User: How does this 88-residue minibinder sit on its target, the CRISPR type III-B protein Cmr5 from Cyanophyceae?

Target: MTVQVFDPRALAEPVYDTLSKLRQEYDKALANNIINKEQRDSHLKEQKNQAVELYTYLATWGLMRLKAEELALNKKNLNSNSSIKERVETSQYGKLEVVREFFECLKKLIPDSENKLELRNLSKMDVDEYLGIMGLGLAIAQEFSFWATAIYYDIKGDE

Starting binder: SNYYNGYNNKEFIKQVREKVEEFYEIIEELEEEGMDPKTVEELLKIADKIQDIMDKNNDDYWDEEVFEEVSQLFVEFMDKLLKLLRKQ

In silico complex, binder last:
Amino acid sequence: MTVQVFDPRALAEPVYDTLSKLRQEYDKALANNIINKEQRDSHLKEQKNQAVELYTYLATWGLMRLKAEELALNKKNLNSNSSIKERVETSQYGKLEVVREFFECLKKLIPDSENKLELRNLSKMDVDEYLGIMGLGLAIAQEFSFWATAIYYDIKGDE
Amino acid sequence: SNYYNGYNNKEFIKQVREKVEEFYEIIEELEEEGMDPKTVEELLKIADKIQDIMDKNNDDYWDEEVFEEVSQLFVEFMDKLLKLLRKQ
């Protein structure tokens, strides 16, 4: 019998950790009166809606279309250093956050990943490598859908 | 309704079954590694609660209260698991 080296950190759900932290930022902002409940809930609804739809979007349109969507959503050039108020006041920014976190999770699973997931490099990628990355992406997207459903249980999503 | 908060209820229940099996596997691995037995016992109790709920509601539909309770238990499990892993 070969005893495998057990690494409990490899069993943690990186998608859970990512979404939990993303939500917590806005929960803390509400608790500190930086935003109100309606602003927090509307923003988290954007996050939830995007996360639960990721698998279907990716399975239907592919990784290049999702990356193009990321670029299209970034109309105001906001990022995690932008103020919380500006982020919640910018329509669809919650969706952009989820797409960004999806690609960050995918990068962690790809060797030599630094710029591979840029649209330009995806379009030039070897087809076998692209299909392999697509498979990893679908698995991650399914995790996003599940964990968003659980983490955002109290946020009403779209029907 | 067949949907809960924008997610198919039947599909969520199927995924719950799969995740609970993974939780028991994780617990076994934590025990073999000698991780804090108090925390591992707490993780086991959470997984058992989820299993008990599934056993009592083993059709393709959960009402809102059952769905919310299971979701909260999953979050509780993962929060405890991640805290345990980060302390090591």

Advisor: Binder helices 1 and 3 cover a largely hydrophobic patch formed by target Tyr16, Phe146, Trp147, Ala150 and Tyr153. Binder Lys19 and Arg86 add salt bridges to target Glu143 and Asp17. Every structure and binding effect here is predicted, not measured. Each binder mutant is compared with the parent sequence, the best design so far.

User: What do Glu29→Ala and Phe74→Asp do?

Advisor: They are expected to hurt greatly, and the mutant cannot be placed reliably on the target. Glu29 in helix 1 has no lasting contact, but Phe74 in helix 3 rests on target Phe146 and Trp147, where burying a charge is probably costly.

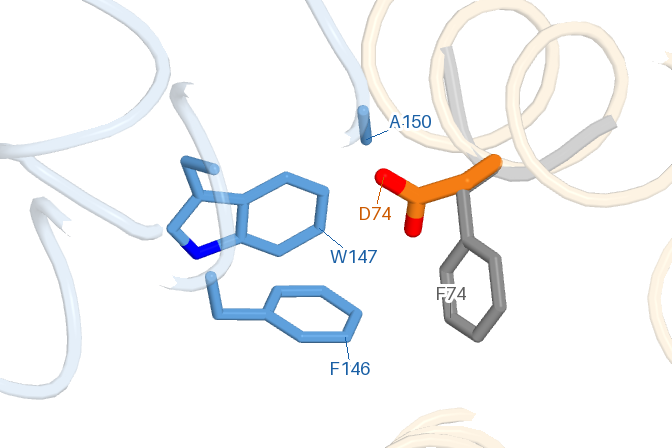
Phe74→Asp laid onto the parent's pose, with the old side chain gray, the new orange, and target Phe146, Trp147 and Ala150 blue. In every panel, a dashed line is a polar contact in that particular model; the text counts only contacts that most of the models share.

User: What about Phe23→Tyr, Arg86→Tyr and Gln88→Ala?

Advisor: This mutant underperforms in silico. Position 86 in helix 3 loses its salt bridge to target Asp17, a plausible cause, and the binder shifts. Position 23 still grazes target Trp147, while 88 stays free.

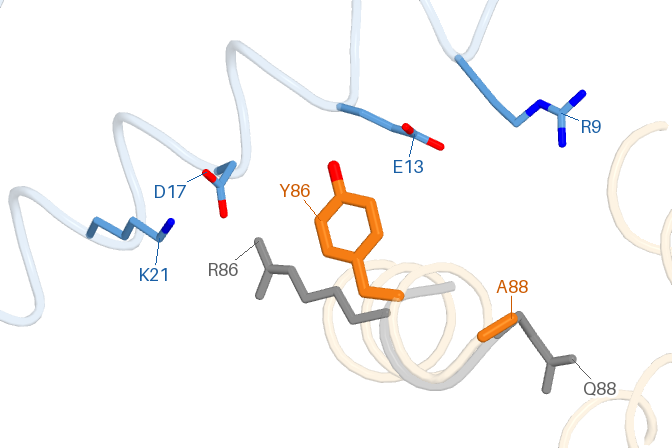
Arg86→Tyr and Gln88→Ala, with target Glu13, Asp17 and Lys21.

User: And Lys19→His, Glu22→Asp and Leu85→Lys?

Advisor: The predicted effect is positive, so all three are kept. In helix 1, His19 replaces the salt bridge to target Glu143 with a hydrogen bond, retaining the aromatic contacts, and Asp22 reaches target Arg9. In helix 3, Lys85 gains a salt bridge to target Glu13. Complementary charges may explain the gain.

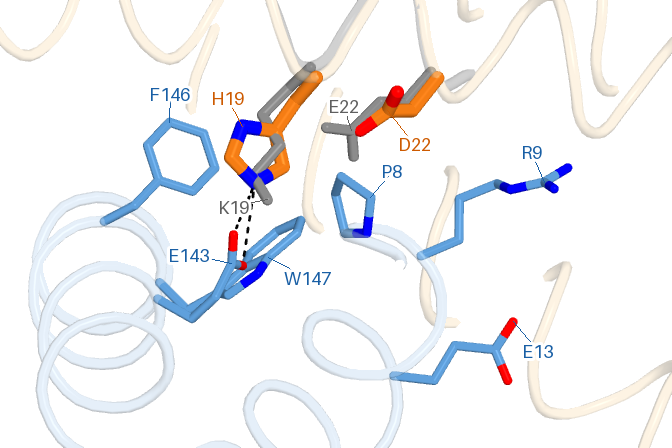
Lys19→His and Glu22→Asp, with target Arg9, Glu143, Phe146 and Trp147.

User: How do Phe12→Glu and Lys85→Phe fare?

Advisor: They score far below the parent sequence. Position 12 in helix 1 lets go of target Phe146 and Thr149, and binder Val16 and Phe67 also lose packing. Phe85 touches target Glu13 but cannot pair with its charge. Either mutation could be responsible.

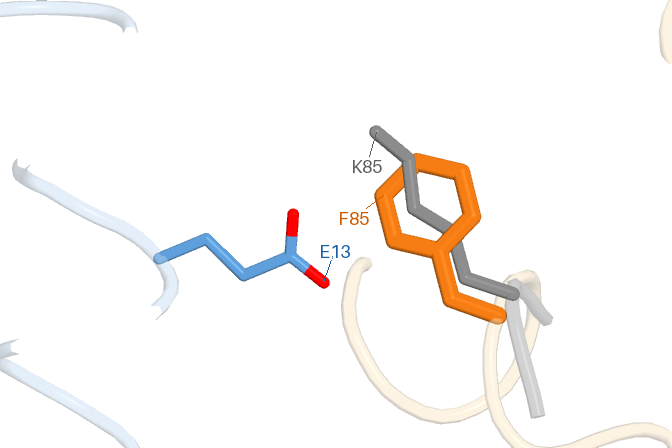
Lys85→Phe, with target Glu13.

User: What about Gln72→Lys and Val75→Ile?

Advisor: This mutant outperforms in silico and becomes the parent sequence. In helix 3, Lys72 stays against target Tyr153 without the former hydrogen bond. Ile75 remains on target Tyr16 and, in this model, trades Ile151 for Tyr153. Its extra carbon may fill the space between the rings better.

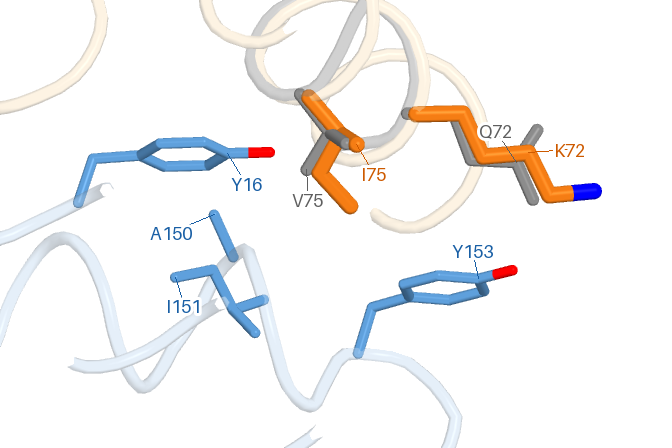
Val75→Ile and Gln72→Lys, with target Tyr16, Ile151 and Tyr153.

User: And Glu31→Lys with Met35→Phe?

Advisor: The predicted effect is neutral, and neither is kept. These positions, in helix 1 and the following loop, make no steady target contact before or after.

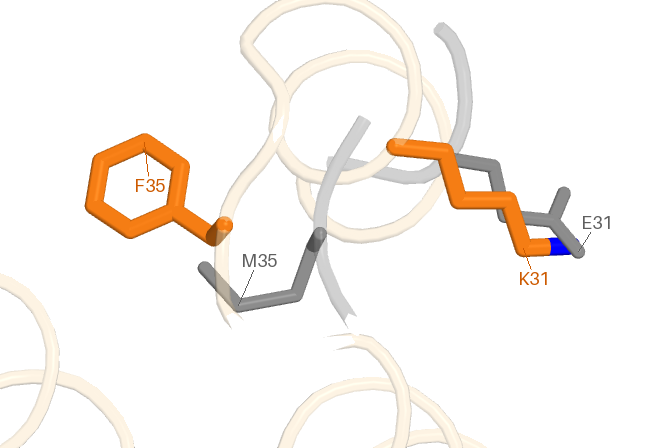
Glu31→Lys and Met35→Phe, with no target residue close enough to draw.

User: What do His19→Tyr, Ile75→Met and Arg86→Ser do?

Advisor: They are expected to hurt. Tyr19 and Met75 keep the old partners and add target Ala12 and Ile151, respectively, but Ser86 gives up the salt bridge to target Asp17. That loss may outweigh the added packing.

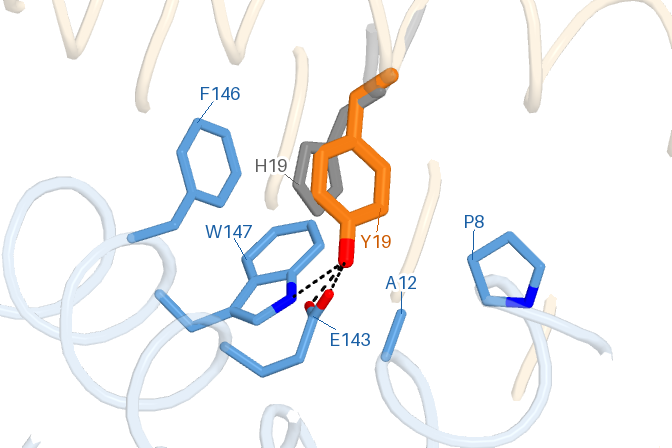
His19→Tyr, with target Ala12, Glu143, Phe146 and Trp147.

User: How about Glu33→Lys and Phe74→Met?

Advisor: The mutant is superior by the score, and both carry forward. Position 33 in helix 1 stays off the interface. Met74 still lies against target Phe146 and Trp147, while binder Phe12 gains packing with target Ala150, and binder Asp79 with target Tyr16. Flexible methionine may let the helices settle closer, though its effect is not isolated.

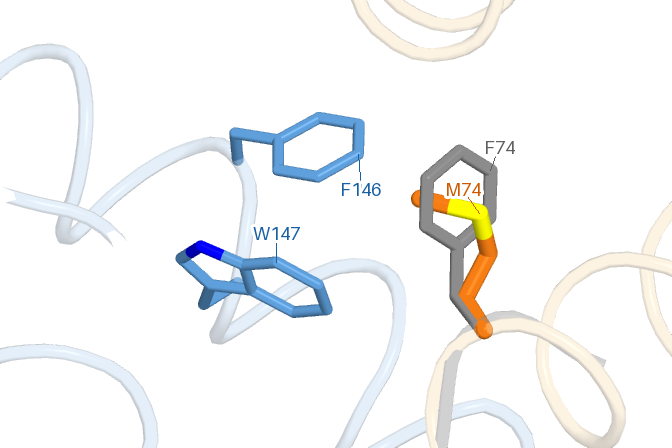
Phe74→Met, with target Phe146 and Trp147.

User: And Asp22→Glu with Ser71→Trp?

Advisor: The pair scores below the parent sequence. Position 22 still meets target Arg9. Trp71 in helix 3 adds target Thr149 to serine's partners, Ala150 and Tyr153, but binder Phe12 and Phe67 lose contacts with that same patch, suggesting crowding.

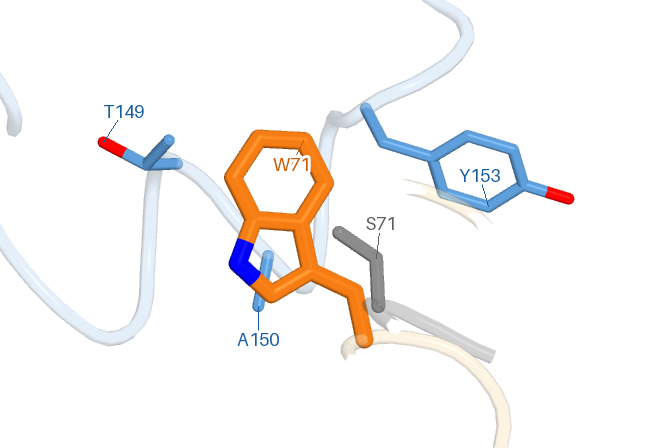
Ser71→Trp, with target Thr149, Ala150 and Tyr153.

User: What about Asn5→Ser and Gly6→Glu?

Advisor: They score about level, so the parent sequence stays. In the opening loop, position 5 releases target Lys156 and Gly157, and position 6 stops brushing target Val52. These contacts appear dispensable.

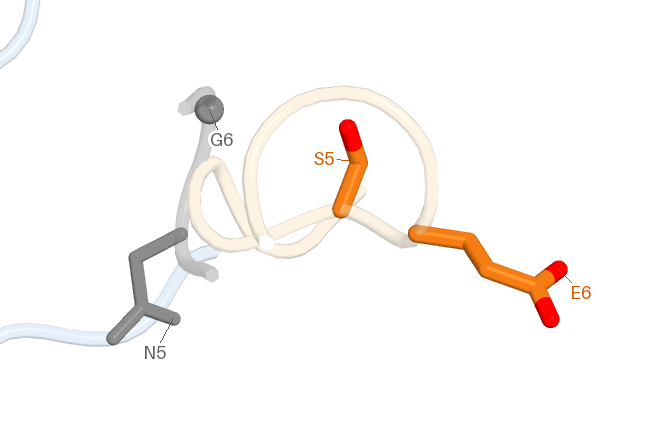
Asn5→Ser and Gly6→Glu, with the old binder laid onto the new pose and no target residue near enough to draw.

User: How do Tyr3→Gln, Phe23→Gln and Ser71→Asp fare?

Advisor: The predicted effect is strongly negative. Loop position 3 stays free, Gln23 leaves target Trp147, and Asp71 keeps target Ala150 but loses Tyr153. Despite new contacts elsewhere, binder Phe12 and Phe67 again lose packing. A carboxylate probably suits this snug, nonpolar site poorly.

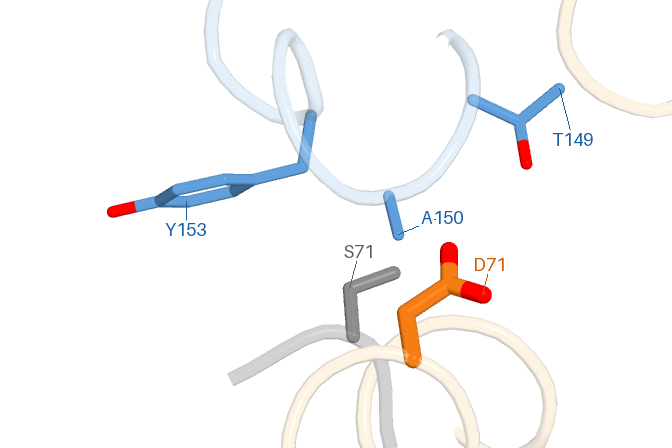
Ser71→Asp, with target Thr149, Ala150 and Tyr153.

User: And Tyr3→Leu with Leu81→Phe?

Advisor: They make little difference in silico and are dropped. Position 3 remains unengaged, and position 81 in helix 3 leans on target Glu13 with either side chain.

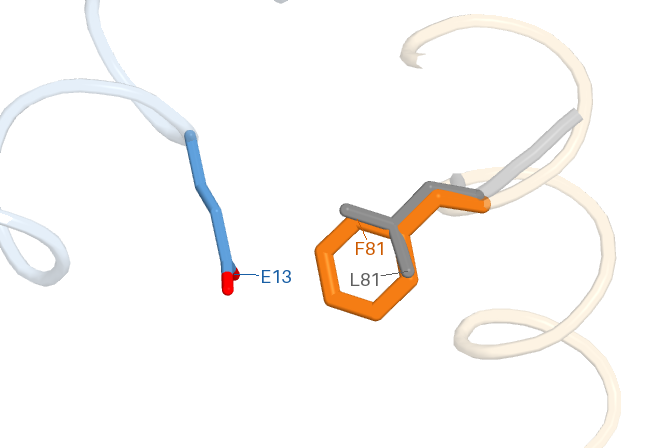
Leu81→Phe, with target Glu13.

User: What do Phe67→Asp, Glu68→Tyr and Asp79→Ala do?

Advisor: This helix 3 mutant is far inferior by the score. Asp67 loses the ring's contacts with target Thr149 and Tyr153, and Ala79 loses the hydrogen bond to target Tyr16. Position 68 still touches target Tyr153, making the other two likelier causes.

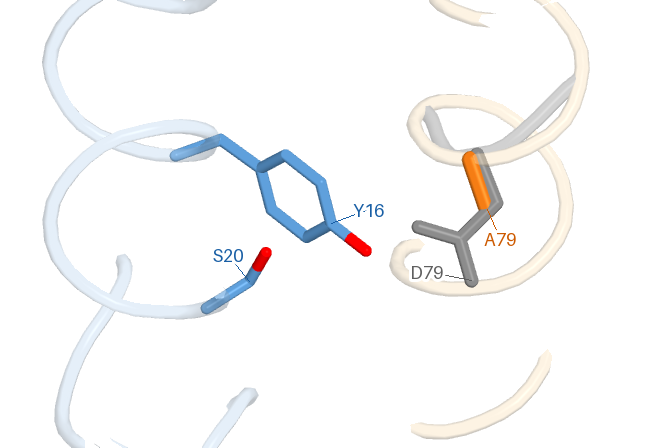
Asp79→Ala, with target Tyr16 and Ser20.

User: How about Asn5→Ser and Asp22→Tyr?

Advisor: They are expected neither to help nor to hurt, and are not kept. Ser5 retains target Gly157 and exchanges Lys156 for a hydrogen bond to the target's Asp158 backbone. Tyr22 still meets target Arg9, so an acid there seems optional.

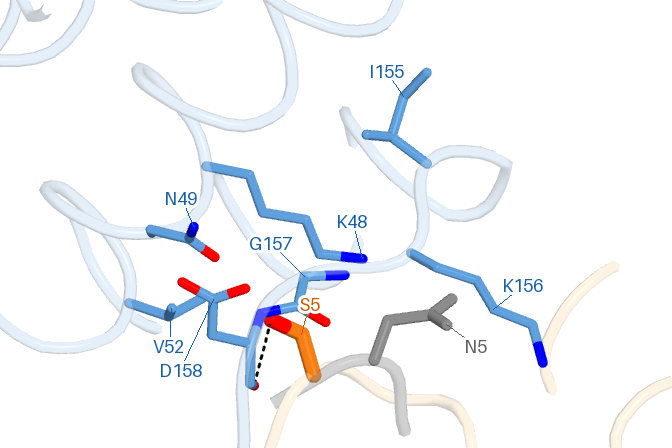
Asn5→Ser, with target Lys156, Gly157 and Asp158.

User: And Gln15→Glu, Ser71→Leu and Met78→Phe?

Advisor: The mutant underperforms badly in silico. Glu15 in helix 1 adds a hydrogen bond to target Gln142, and Phe78 in helix 3 keeps methionine's partners. Leu71, however, loses target Tyr153, and binder Phe12 and Phe67 lose packing nearby. Bulk at 71 is again a suspect.

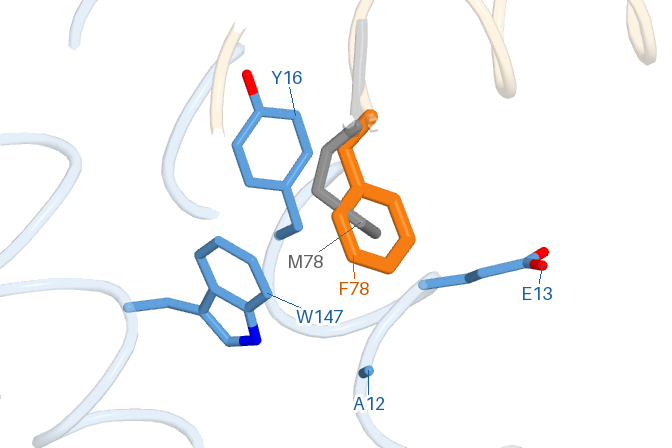
Met78→Phe, with target Ala12, Glu13, Tyr16 and Trp147.

User: What about Ser71→Arg and Ile75→Val?

Advisor: The predicted effect is negative. Arg71 gains a hydrogen bond to the target's Ala150 backbone, but binder Phe12 loses that residue, and binder positions 67, 68 and 75 all lose target Tyr153. The new bond apparently cannot repay the lost packing.

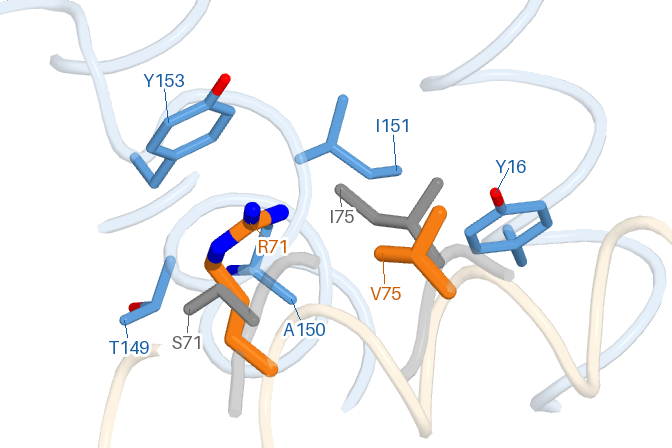
Ile75→Val and Ser71→Arg, with target Tyr16, Ala150 and Tyr153.

User: How do Asn5→Trp and Glu68→Val fare?

Advisor: They roughly tie with the parent sequence, which stays. Trp5 keeps target Lys156, loses Gly157 and gains a backbone hydrogen bond to target Lys48. Val68 rests on target Tyr153 as glutamate does, suggesting that this contact needs no charge.

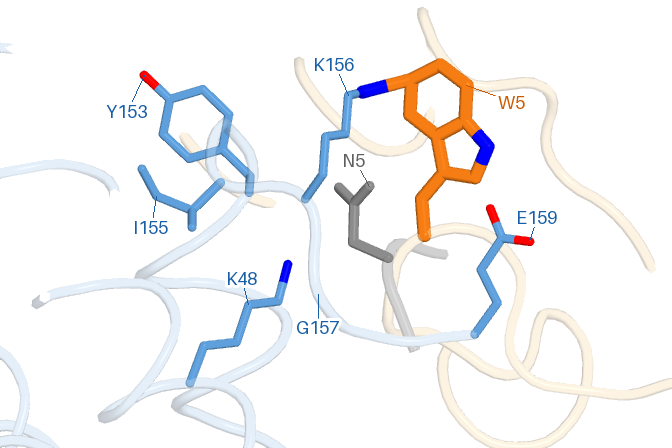
Asn5→Trp, with target Lys48, Lys156 and Gly157.

User: And Gly6→Glu, Glu25→Ile and Glu68→Gln?

Advisor: The score is essentially unchanged, and none is kept. Glu6 grazes target Asp158 instead of Val52, and Gln68 stays on target Tyr153. Ile25 in helix 1 forfeits a salt bridge to target Arg9, which seems to matter little.

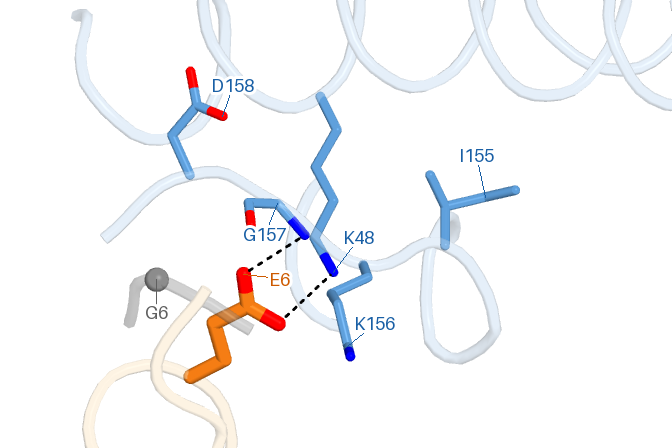
Gly6→Glu, with the old binder laid onto the new pose, and target Lys48, Lys156 and Asp158.

User: Which design is best overall?

Advisor: The one combining Lys19→His, Glu22→Asp, Glu33→Lys, Gln72→Lys, Phe74→Met, Val75→Ile and Leu85→Lys. It scores far above the start, with a confidently predicted interface.

Final binder: SNYYNGYNNKEFIKQVREHVEDFYEIIEELEEKGMDPKTVEELLKIADKIQDIMDKNNDDYWDEEVFEEVSKLMIEFMDKLLKLKRKQ

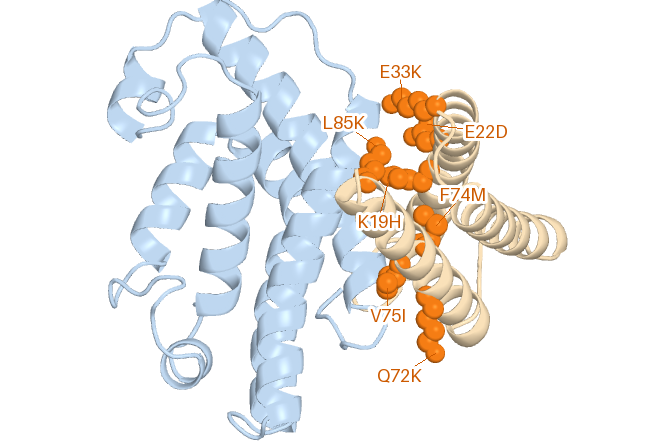
The final complex, with the target pale blue, the binder pale orange and side chains that differ from the start as orange spheres.

User: What does this target want from a binder?

Advisor: The predictions favor a hydrophobic center: binder Phe12 and Phe67 across target Phe146, Thr149, Ala150 and Tyr153, binder Met74 and Met78 against target Trp147, and binder Ile75 between target Tyr16 and Tyr153. Around it, they favor polar partners, with binder His19 and Asp79 hydrogen-bonding to target Glu143 and Tyr16, and binder Lys85 and Arg86 pairing with target Glu13 and Asp17.

They also favor a small serine at binder position 71, since every mutant with something larger there scores lower and disturbs neighboring packing. They disfavor acids at 12, 67 and 74 and losing the positive charge at 85 or 86, while the opening loop and position 68 look tolerant. Because the mutations come in groups, each of these preferences is an inference.